Mutating an antibody Fv against the Helicobacter ribonuclease P protein

The surface that this antibody Fv covered on the Helicobacter ribonuclease P protein component was made of strands, helices and nearby loops. It was rich in lysine and arginine, with aromatic and aliphatic side chains among them.

Target sequence: MQSLKTKQDFDFVYKRGKRIYAKSFLIYVLKNQKQETFLGLSVSKKIGIACRRNQIKRRFRAICHLHQNKLQSLSLIIVPKIEILASSFSDLENDFLKCIKFFSKQQDF

Starting Fv: VH: QVQLQESGPGLVKPSETLSLTCTVSGFSVSDDDWHWVRQAPGKGLEWLGVILYDGKTKYNTPFTSRLTISVDTSKNQFSLKLSSVTAADTAVYYCARDESLDFDHWGQGTLVTVSS VL: EIVLTQSPDFQSVTPKEKVTITCRASQSLEPGLHWYQQKPDQSPKLLIKHISFLASGIPSRFSGSGSGTDFTLTINSLEAEDAATYYCQQSESYPWTFGQGTKLEIK

Backbone model:
């Protein structure tokens, strides 16, 4: 699993990725050609102080690591919403998996 | 701001090919997935198919032998061809954009009548 | 293919009243269920995406809910401009399908 690193990498996923909405975050999902999972985390300062934002980032990295077999060849950007402050790890994990499954069904038709 | 506009003949004879073009402005046709949806007069909406950003197509089952969707990146357009038309193909045809696996932008629609 | 069945087909309602339109799917959906409004001689307009999320610029009197096979569009206080035909649509799997529509009139 790799991180998205440059503004250009993020802009490419923002432009071409499917936007899928969950209760406490928005996710962009794009099929890539690189046989790798790429993850971007865009956590606004409106969410909270730096330690809170870093906690949110660690949660999504853990979720992606746990489920990396479902994320092969996907580029992702996760954009938390303020509602994330009231969400448990299990809530985030379940909502994340629903988004990935929804996207993946489209690819298999 | 993304805008979609359908164009093409409003009248097509039975057994001929219906051909429509959707002109996209405010966004690149290569960067998204593009759909055709139709609505027969007084009837509901029917999904026809999609062309994905990578050029792959997916068609609704009744149309797999008659429908072609294609992209012209130089004109920023995508197109519909429906062969062997009958009166049952009379409908308003919409092009639509799919940014979130929903239809967030629609063209104005163009009526195509199939009649001798 | 996923069949969507709306109820009712037609409803005549007094302004300010609450309106409920249902959509039943032949298979479980999550989150790929959306709602559209279509006024006469106009293109459909996205109201609710992914079951419950309001589309940009849509008034808060509109809401969506549901899970599994049963979904609901609610208009909490009907306004005259809400006279239209309403469609549910699924994008859970291809082919994408629409409900048959619910025509809403204002008395």
């Amino acid at each position: 699993m790799q991180s998205l690193k440059t503004k250009q990498d993020f802009d490419f996923v923002y432009k071409r990725g499917k936007r899928i909405y969950a209760k406490s975050f928005l996710i962009y999902v794009l099929k890539n050609q690189k046989q790798e999972t790429f993850l971007g985390l865009s956590v606004s300062k409106k969410i909270g102080i730096a330690c809170r934002r870093n906690q949110i980032k660690r949660r999504f990295r853990a979720i992606c690591h746990l489920h990396q077999n479902k994320l092969q060849s996907l580029s992702l950007i996760i954009v938390p919403k303020i509602e994330i402050l009231a969400s448990s790890f299990s809530d985030l994990e379940n909502d994340f998996l629903k988004c990935i499954k929804f996207f993946s069904k489209q690819q298999d038709f | 701001q993304v805008q979609l506009q359908e164009s093409g003949p409003g009248l097509v004879k039975p057994s001929e090919t219906l051909s429509l073009t959707c002109t996209v402005s405010g966004f690149s046709v290569s960067d998204d997935d593009w759909h055709w949806v139709r609505q027969a007069p007084g009837k509901g909406l029917e999904w026809l198919g999609v062309i994905l950003y990578d050029g792959k197509t997916k068609y609704n089952t009744p149309f797999t032998s008659r429908l072609t969707i294609s992209v012209d990146t130089s004109k920023n357009q995508f197109s519909l061809k429906l062969s062997s038309v009958t009166a049952a193909d009379t409908a308003v045809y919409y092009c639509a954009r799919d940014e979130s696996l929903d239809f967030d932008h629609w063209g104005q629609g163009t009526l195509v009548t199939v009649s001798s | 293919e996923i069949v969507l069945t709306q109820s009712p087909d037609f409803q005549s309602v007094t302004p300010k009243e609450k309106v409920t339109i249902t959509c039943r799917a032949s298979q479980s959906l999550e989150p790929g269920l959306h709602w559209y409004q279509q006024k006469p001689d106009q293109s459909p307009k996205l109201l609710i995406k992914h079951i419950s999320f309001l589309a940009s610029g849509i008034p808060s009197r509109f809401s969506g809910s549901g899970s599994g096979t049963d979904f609901t569009l609610t208009i909490n206080s009907l306004e005259a401009e809400d006279a239209a035909t309403y469609y549910c649509q699924q994008s859970e799997s291809y082919p994408w399908t629409f409900g048959q529509g619910t025509k809403l009139e204002i008395k």

All structures and effects on binding described here were computed, and none was measured. Binder residues are labelled VH or VL, and all others belong to the target. Numbering runs sequentially along each chain and follows no antibody scheme. Each design added a mutation to the best design so far and was compared with it.

1. VL Glu30Arg changed a CDR-L1 glutamate that lay against target Lys98 and formed a salt bridge with it. The mutation was predicted to weaken binding greatly. The complex could no longer be modelled with confidence, plausibly because an attraction to this basic helix had become a repulsion.

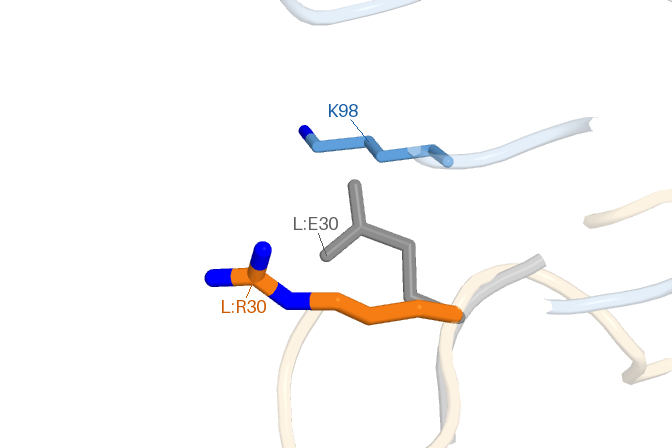
VL Glu30Arg is overlaid on the earlier pose near target Lys98, with the old side chain gray, the new one orange and the target's residues blue. The close-ups each come from a single predicted structure, whose polar contacts are dashed; some don't hold up in repeat predictions, and the text doesn't count them.

2. VL Gly32Val added a side chain where CDR-L1 had only grazed target Phe102. Applied to the best design so far, it strongly disfavored predicted binding. No reliable pose emerged. There may have been no room for valine, or the loop may have needed glycine's backbone freedom.

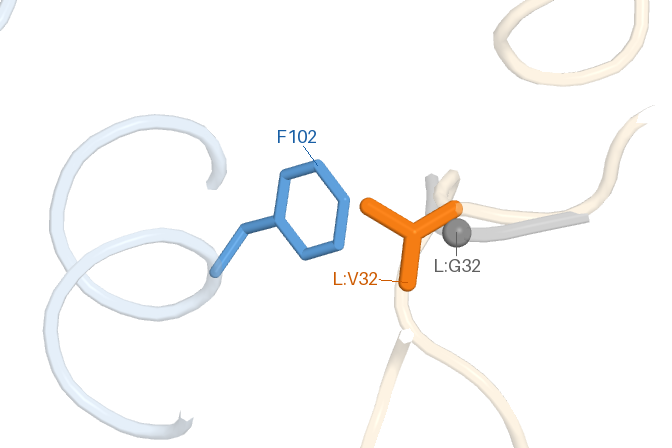
VL Gly32Val is overlaid on the earlier pose beside target Phe102.

3. Consider VH Leu101Phe, in CDR-H3, where leucine had packed against target Lys18, Phe102 and Gln106. Predicted affinity rose, and the mutation was carried forward. Phenylalanine kept those contacts and also reached Ile20 and Phe103, suggesting that the larger ring better filled a hydrophobic space between strand and helix.

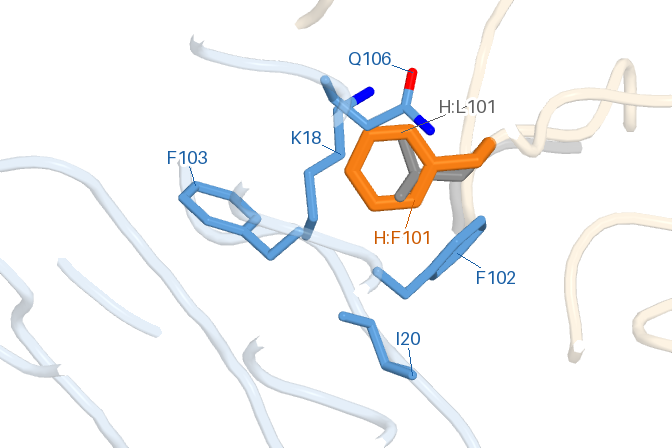
VH Leu101Phe is shown with target Lys18, Ile20, Phe102, Phe103 and Gln106.

4. VL Ser93Asp replaced a CDR-L3 serine in marginal contact with target Gln106. Carrying it, the binder was expected to attach far less firmly. Its placement became uncertain, so no contacts explained the loss. A basic target evidently did not guarantee a gain from an added acid.

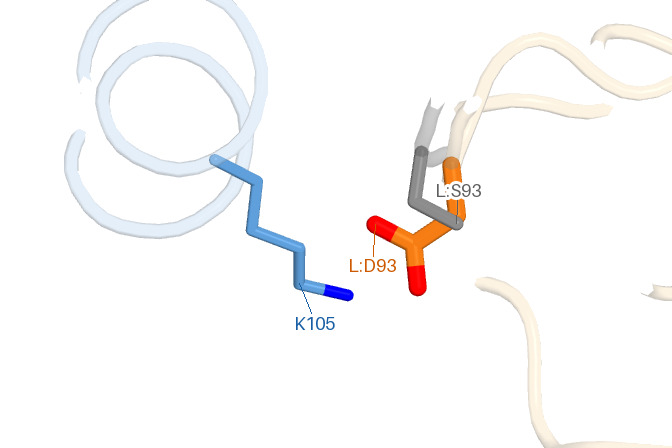
VL Ser93Asp is shown with target Lys105.

5. VL Tyr94Phe removed the hydroxyl from a CDR-L3 ring resting on target Gln106 and Phe109. The modelled interaction was weaker than that of the best design so far. Phenylalanine touched the same residues, leaving the loss unexplained, although the hydroxyl may have supported the surrounding loops.

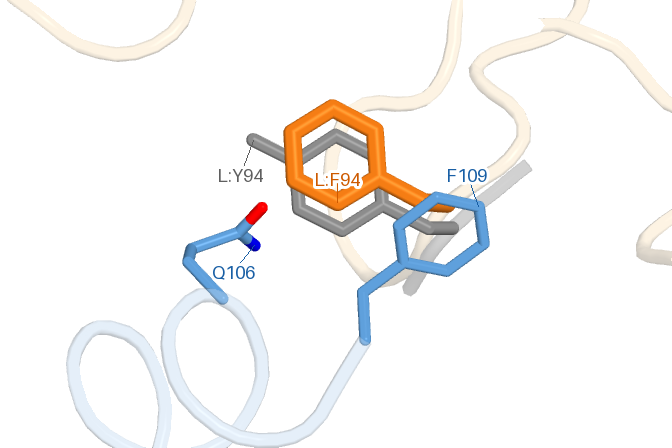
VL Tyr94Phe is shown with target Gln106 and Phe109.

6. VL His50Trp enlarged a CDR-L2 residue that sat against target Ile20 and Tyr21. In predicted binding, this design fell far short of the best design so far. It had no dependable pose, perhaps because the bulky indole could not fit where histidine met the strand.

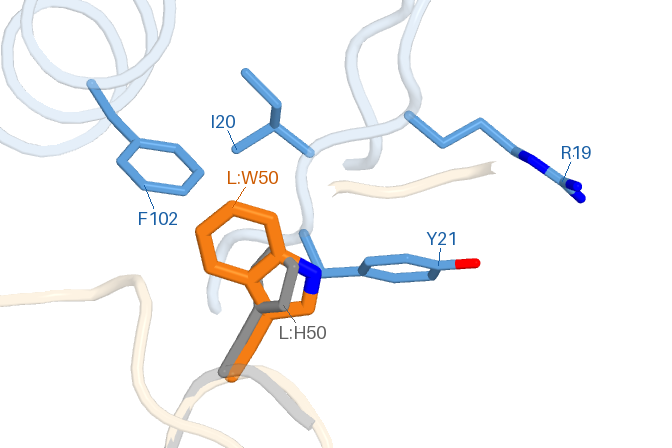
VL His50Trp is overlaid on the earlier pose with target Arg19, Ile20, Tyr21 and Phe102.

7. VH Ser100Glu altered a CDR-H3 serine that hydrogen-bonded to the backbone of target Arg19 and touched Tyr21. It sharply weakened computed binding. The bound arrangement was left in doubt. A long, charged side chain probably suited a site so near the target's backbone poorly.

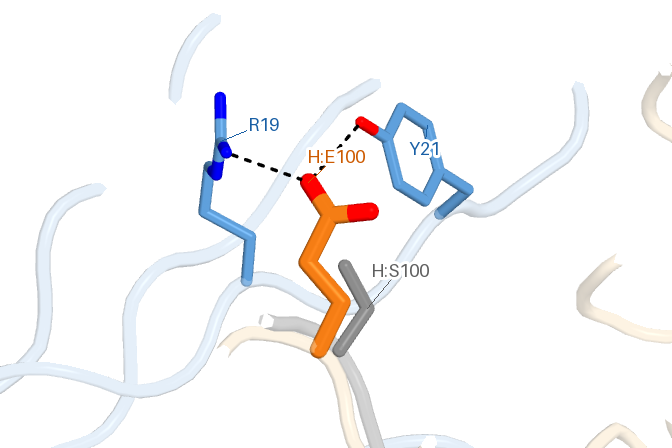
VH Ser100Glu is shown with target Arg19 and Tyr21.

8. VH Ser100Asp put a shorter acid in place of the same serine, next to target Arg19 and Tyr21. It disfavored predicted binding, though less than glutamate had. Aspartate kept the backbone hydrogen bond and gained packing and a salt bridge with Arg19. However, VH Glu99 lost its packing against Arg19, as did VL His50 against Ile20. The new charge pair apparently did not repay the disturbance to its neighbors.

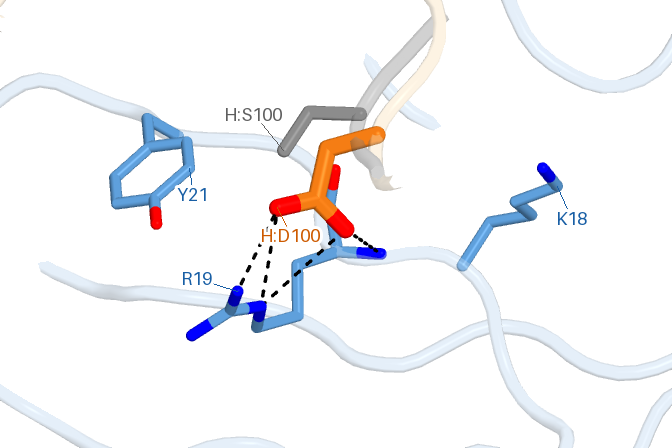
VH Ser100Asp is shown with target Lys18, Arg19 and Tyr21.

9. Consider VL Glu92Lys, in CDR-L3. The glutamate had touched target Phe102, formed a salt bridge with Lys105 and hydrogen-bonded through its own backbone to Gln106. Predicted affinity dropped steeply, and the binder could not be placed reliably. Repulsion between the new lysine and target Lys105 was a likely cause.

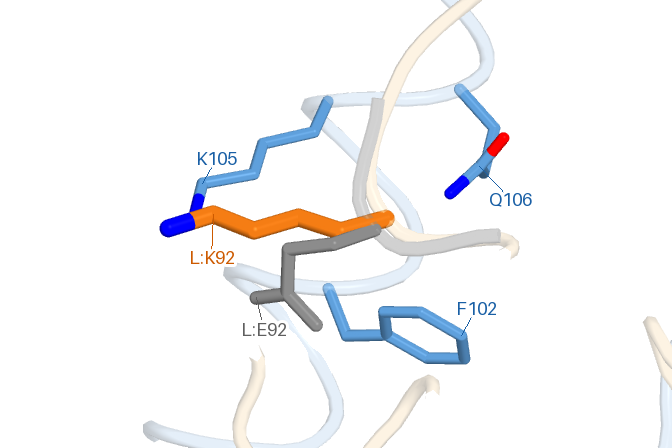
VL Glu92Lys is overlaid on the earlier pose with target Phe102, Lys105 and Gln106.

10. VL Glu30Val exchanged the glutamate paired with target Lys98 for a short, neutral side chain. The binder was expected to hold the target much less firmly. No convincing pose was found, which suggested that losing the glutamate was costly even without a charge reversal.

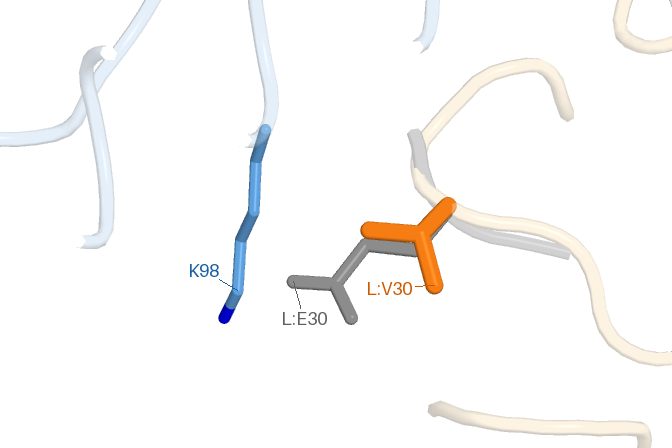
VL Glu30Val is overlaid on the earlier pose near target Lys98.

11. VL Glu30Leu replaced the same partner of target Lys98 with a longer hydrophobic residue. The computed interaction was weaker than that of the best design so far. Leucine still lay against Lys98 but could form no salt bridge. Its reach may have made the loss milder than with valine, yet packing seemed unable to replace the charge.

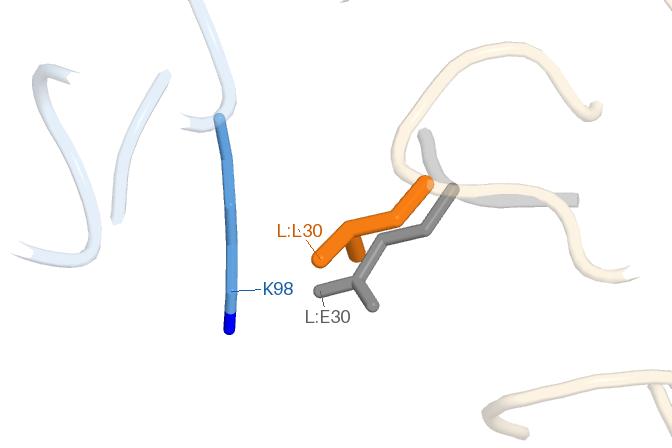
VL Glu30Leu is shown with target Lys98.

12. VL Pro31Val changed a CDR-L1 proline that leaned on target Phe102. This design outperformed the best design so far in predicted binding, and the mutation was kept alongside VH Leu101Phe. Valine retained the Phe102 contact, while VL Glu30 moved its packing and salt bridge from Lys98 to Lys101. Releasing proline's backbone constraint may have let the loop settle better along the helix.

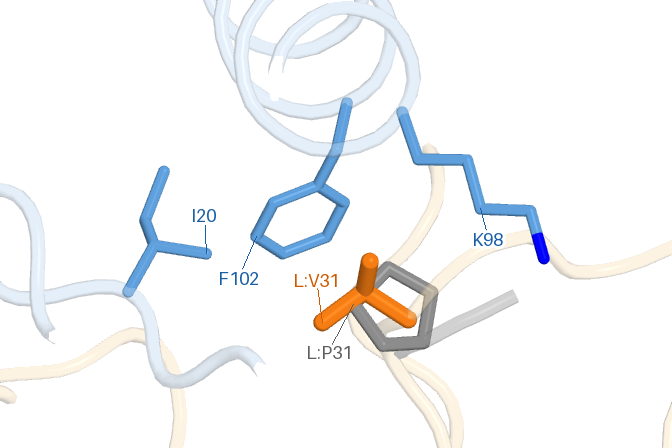
VL Pro31Val is shown with target Ile20, Lys98 and Phe102.

13. VH Asp98Trp replaced a CDR-H3 aspartate that held target Lys18 by a salt bridge and a hydrogen bond from its own backbone. It greatly weakened predicted binding. Tryptophan found no stable contact with the target. VH Glu99 and VH Ser100 also stopped packing against Arg19, and the former lost its salt bridge, so the large ring probably displaced the loop.

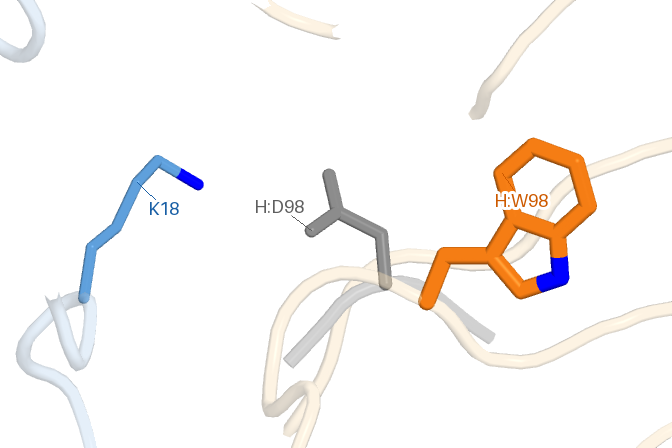
VH Asp98Trp is shown with target Lys18.

14. VH Lys56Arg changed a CDR-H2 residue that had no consistent contact with the target. Applied to the best design so far, it was roughly neutral for predicted binding and was not kept. Arginine merely brushed Phe109, as might be expected of a conservative change at the rim.

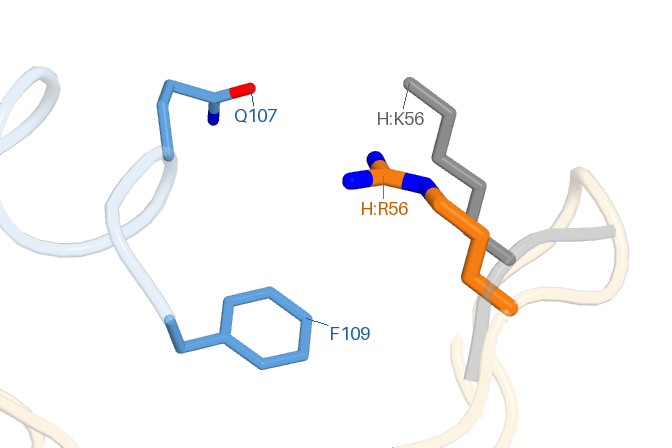
VH Lys56Arg is shown with target Gln107 and Phe109.

15. Consider VH Glu99Ile, in CDR-H3, where glutamate had packed against target Arg19 and formed a salt bridge with it. Predicted affinity was raised, and the mutation was carried forward. Isoleucine kept the packing and made a backbone-to-backbone hydrogen bond with Arg19, one also seen in the starting design. The salt bridge went, as did that between VH Asp31 and target Lys15. Because beta-branched residues favor an extended backbone, better pairing with the target's strand may have outweighed those losses.

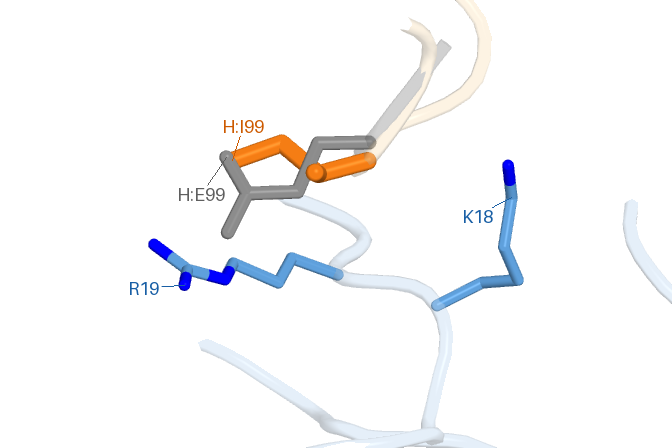
VH Glu99Ile is shown with target Lys18 and Arg19.

16. VL Phe53His swapped a CDR-L2 ring lying against target Tyr21 and Ala22 for a more polar one. The binder was expected to attach about as firmly as before, and the mutation was not kept. Histidine preserved the packing and added hydrogen bonds to Lys81 and the backbone of Ala22. Losses elsewhere may have cancelled these gains, since VH Tyr53 no longer packed against Leu30 and VL Trp96 lost its hydrogen bond to Gln106.

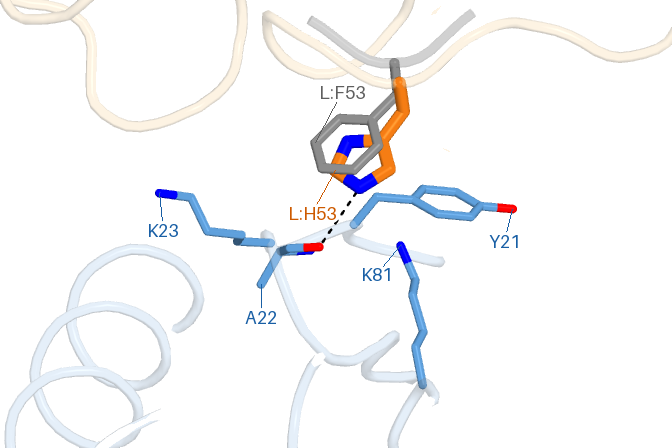
VL Phe53His is shown with target Tyr21, Ala22, Lys23 and Lys81.

17. VL Val31Tyr put an aromatic ring where the CDR-L1 valine met target Phe102. The modelled interaction was much weaker than that of the best design so far. Tyrosine reached Lys98 and Cys99 as well as Phe102, but packing was lost between VH Phe101 and Phe103, VL Glu30 and Lys101, and VL His50 and Ile20. Its bulk probably pushed the rest of the interface out of position.

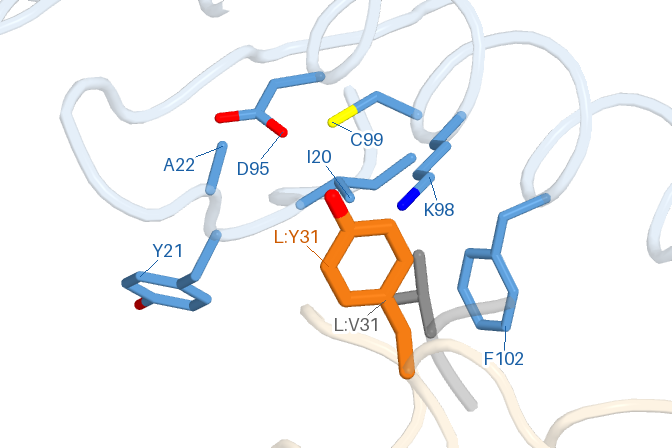
VL Val31Tyr is shown with target residues including Ile20, Lys98, Cys99 and Phe102.

The best design overall was design 15, which combined VH Glu99Ile/Leu101Phe with VL Pro31Val. It was predicted to bind far better than the starting Fv, and its interface was modelled with confidence.

Final Fv: VH: QVQLQESGPGLVKPSETLSLTCTVSGFSVSDDDWHWVRQAPGKGLEWLGVILYDGKTKYNTPFTSRLTISVDTSKNQFSLKLSSVTAADTAVYYCARDISFDFDHWGQGTLVTVSS VL: EIVLTQSPDFQSVTPKEKVTITCRASQSLEVGLHWYQQKPDQSPKLLIKHISFLASGIPSRFSGSGSGTDFTLTINSLEAEDAATYYCQQSESYPWTFGQGTKLEIK

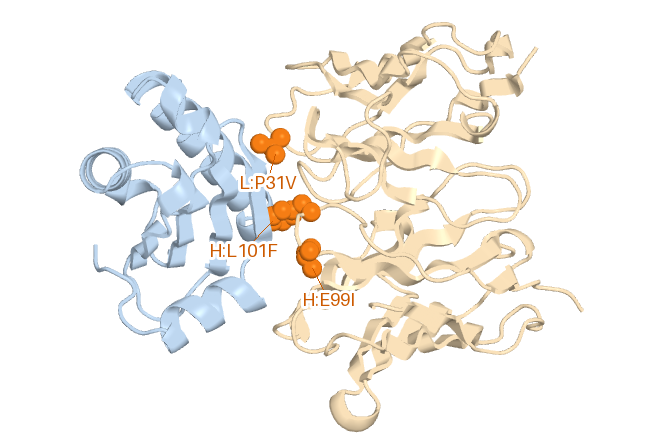
The whole final complex is shown with the target pale blue, the binder pale orange and the side chains of VH Glu99Ile/Leu101Phe and VL Pro31Val as orange spheres.

The predictions favored a binder with well-fitted hydrophobic side chains at the center of this surface. These were phenylalanine at VH 101 against target Ile20, Phe102 and Phe103, isoleucine at VH 99 alongside Arg19, and a compact valine at VL 31 against Phe102. Around them, the predictions favored keeping the acids that met target lysines: VH Asp98 with Lys18, VL Glu92 with Lys105, and VL Glu30 with Lys98 or Lys101. Tyrosine was preferred to phenylalanine at VL 94, near Gln106, whereas VH 56 tolerated arginine and VL 53 tolerated histidine.

The changes to avoid, by the same predictions, were removing or reversing those acids, adding new acids at VH Ser100 or VL Ser93, and introducing bulk such as tyrosine at VL 31, valine at VL 32 or tryptophan at VL 50. Extra contacts at a mutated position did not ensure better predicted binding, and had to be weighed against what the rest of the interface lost.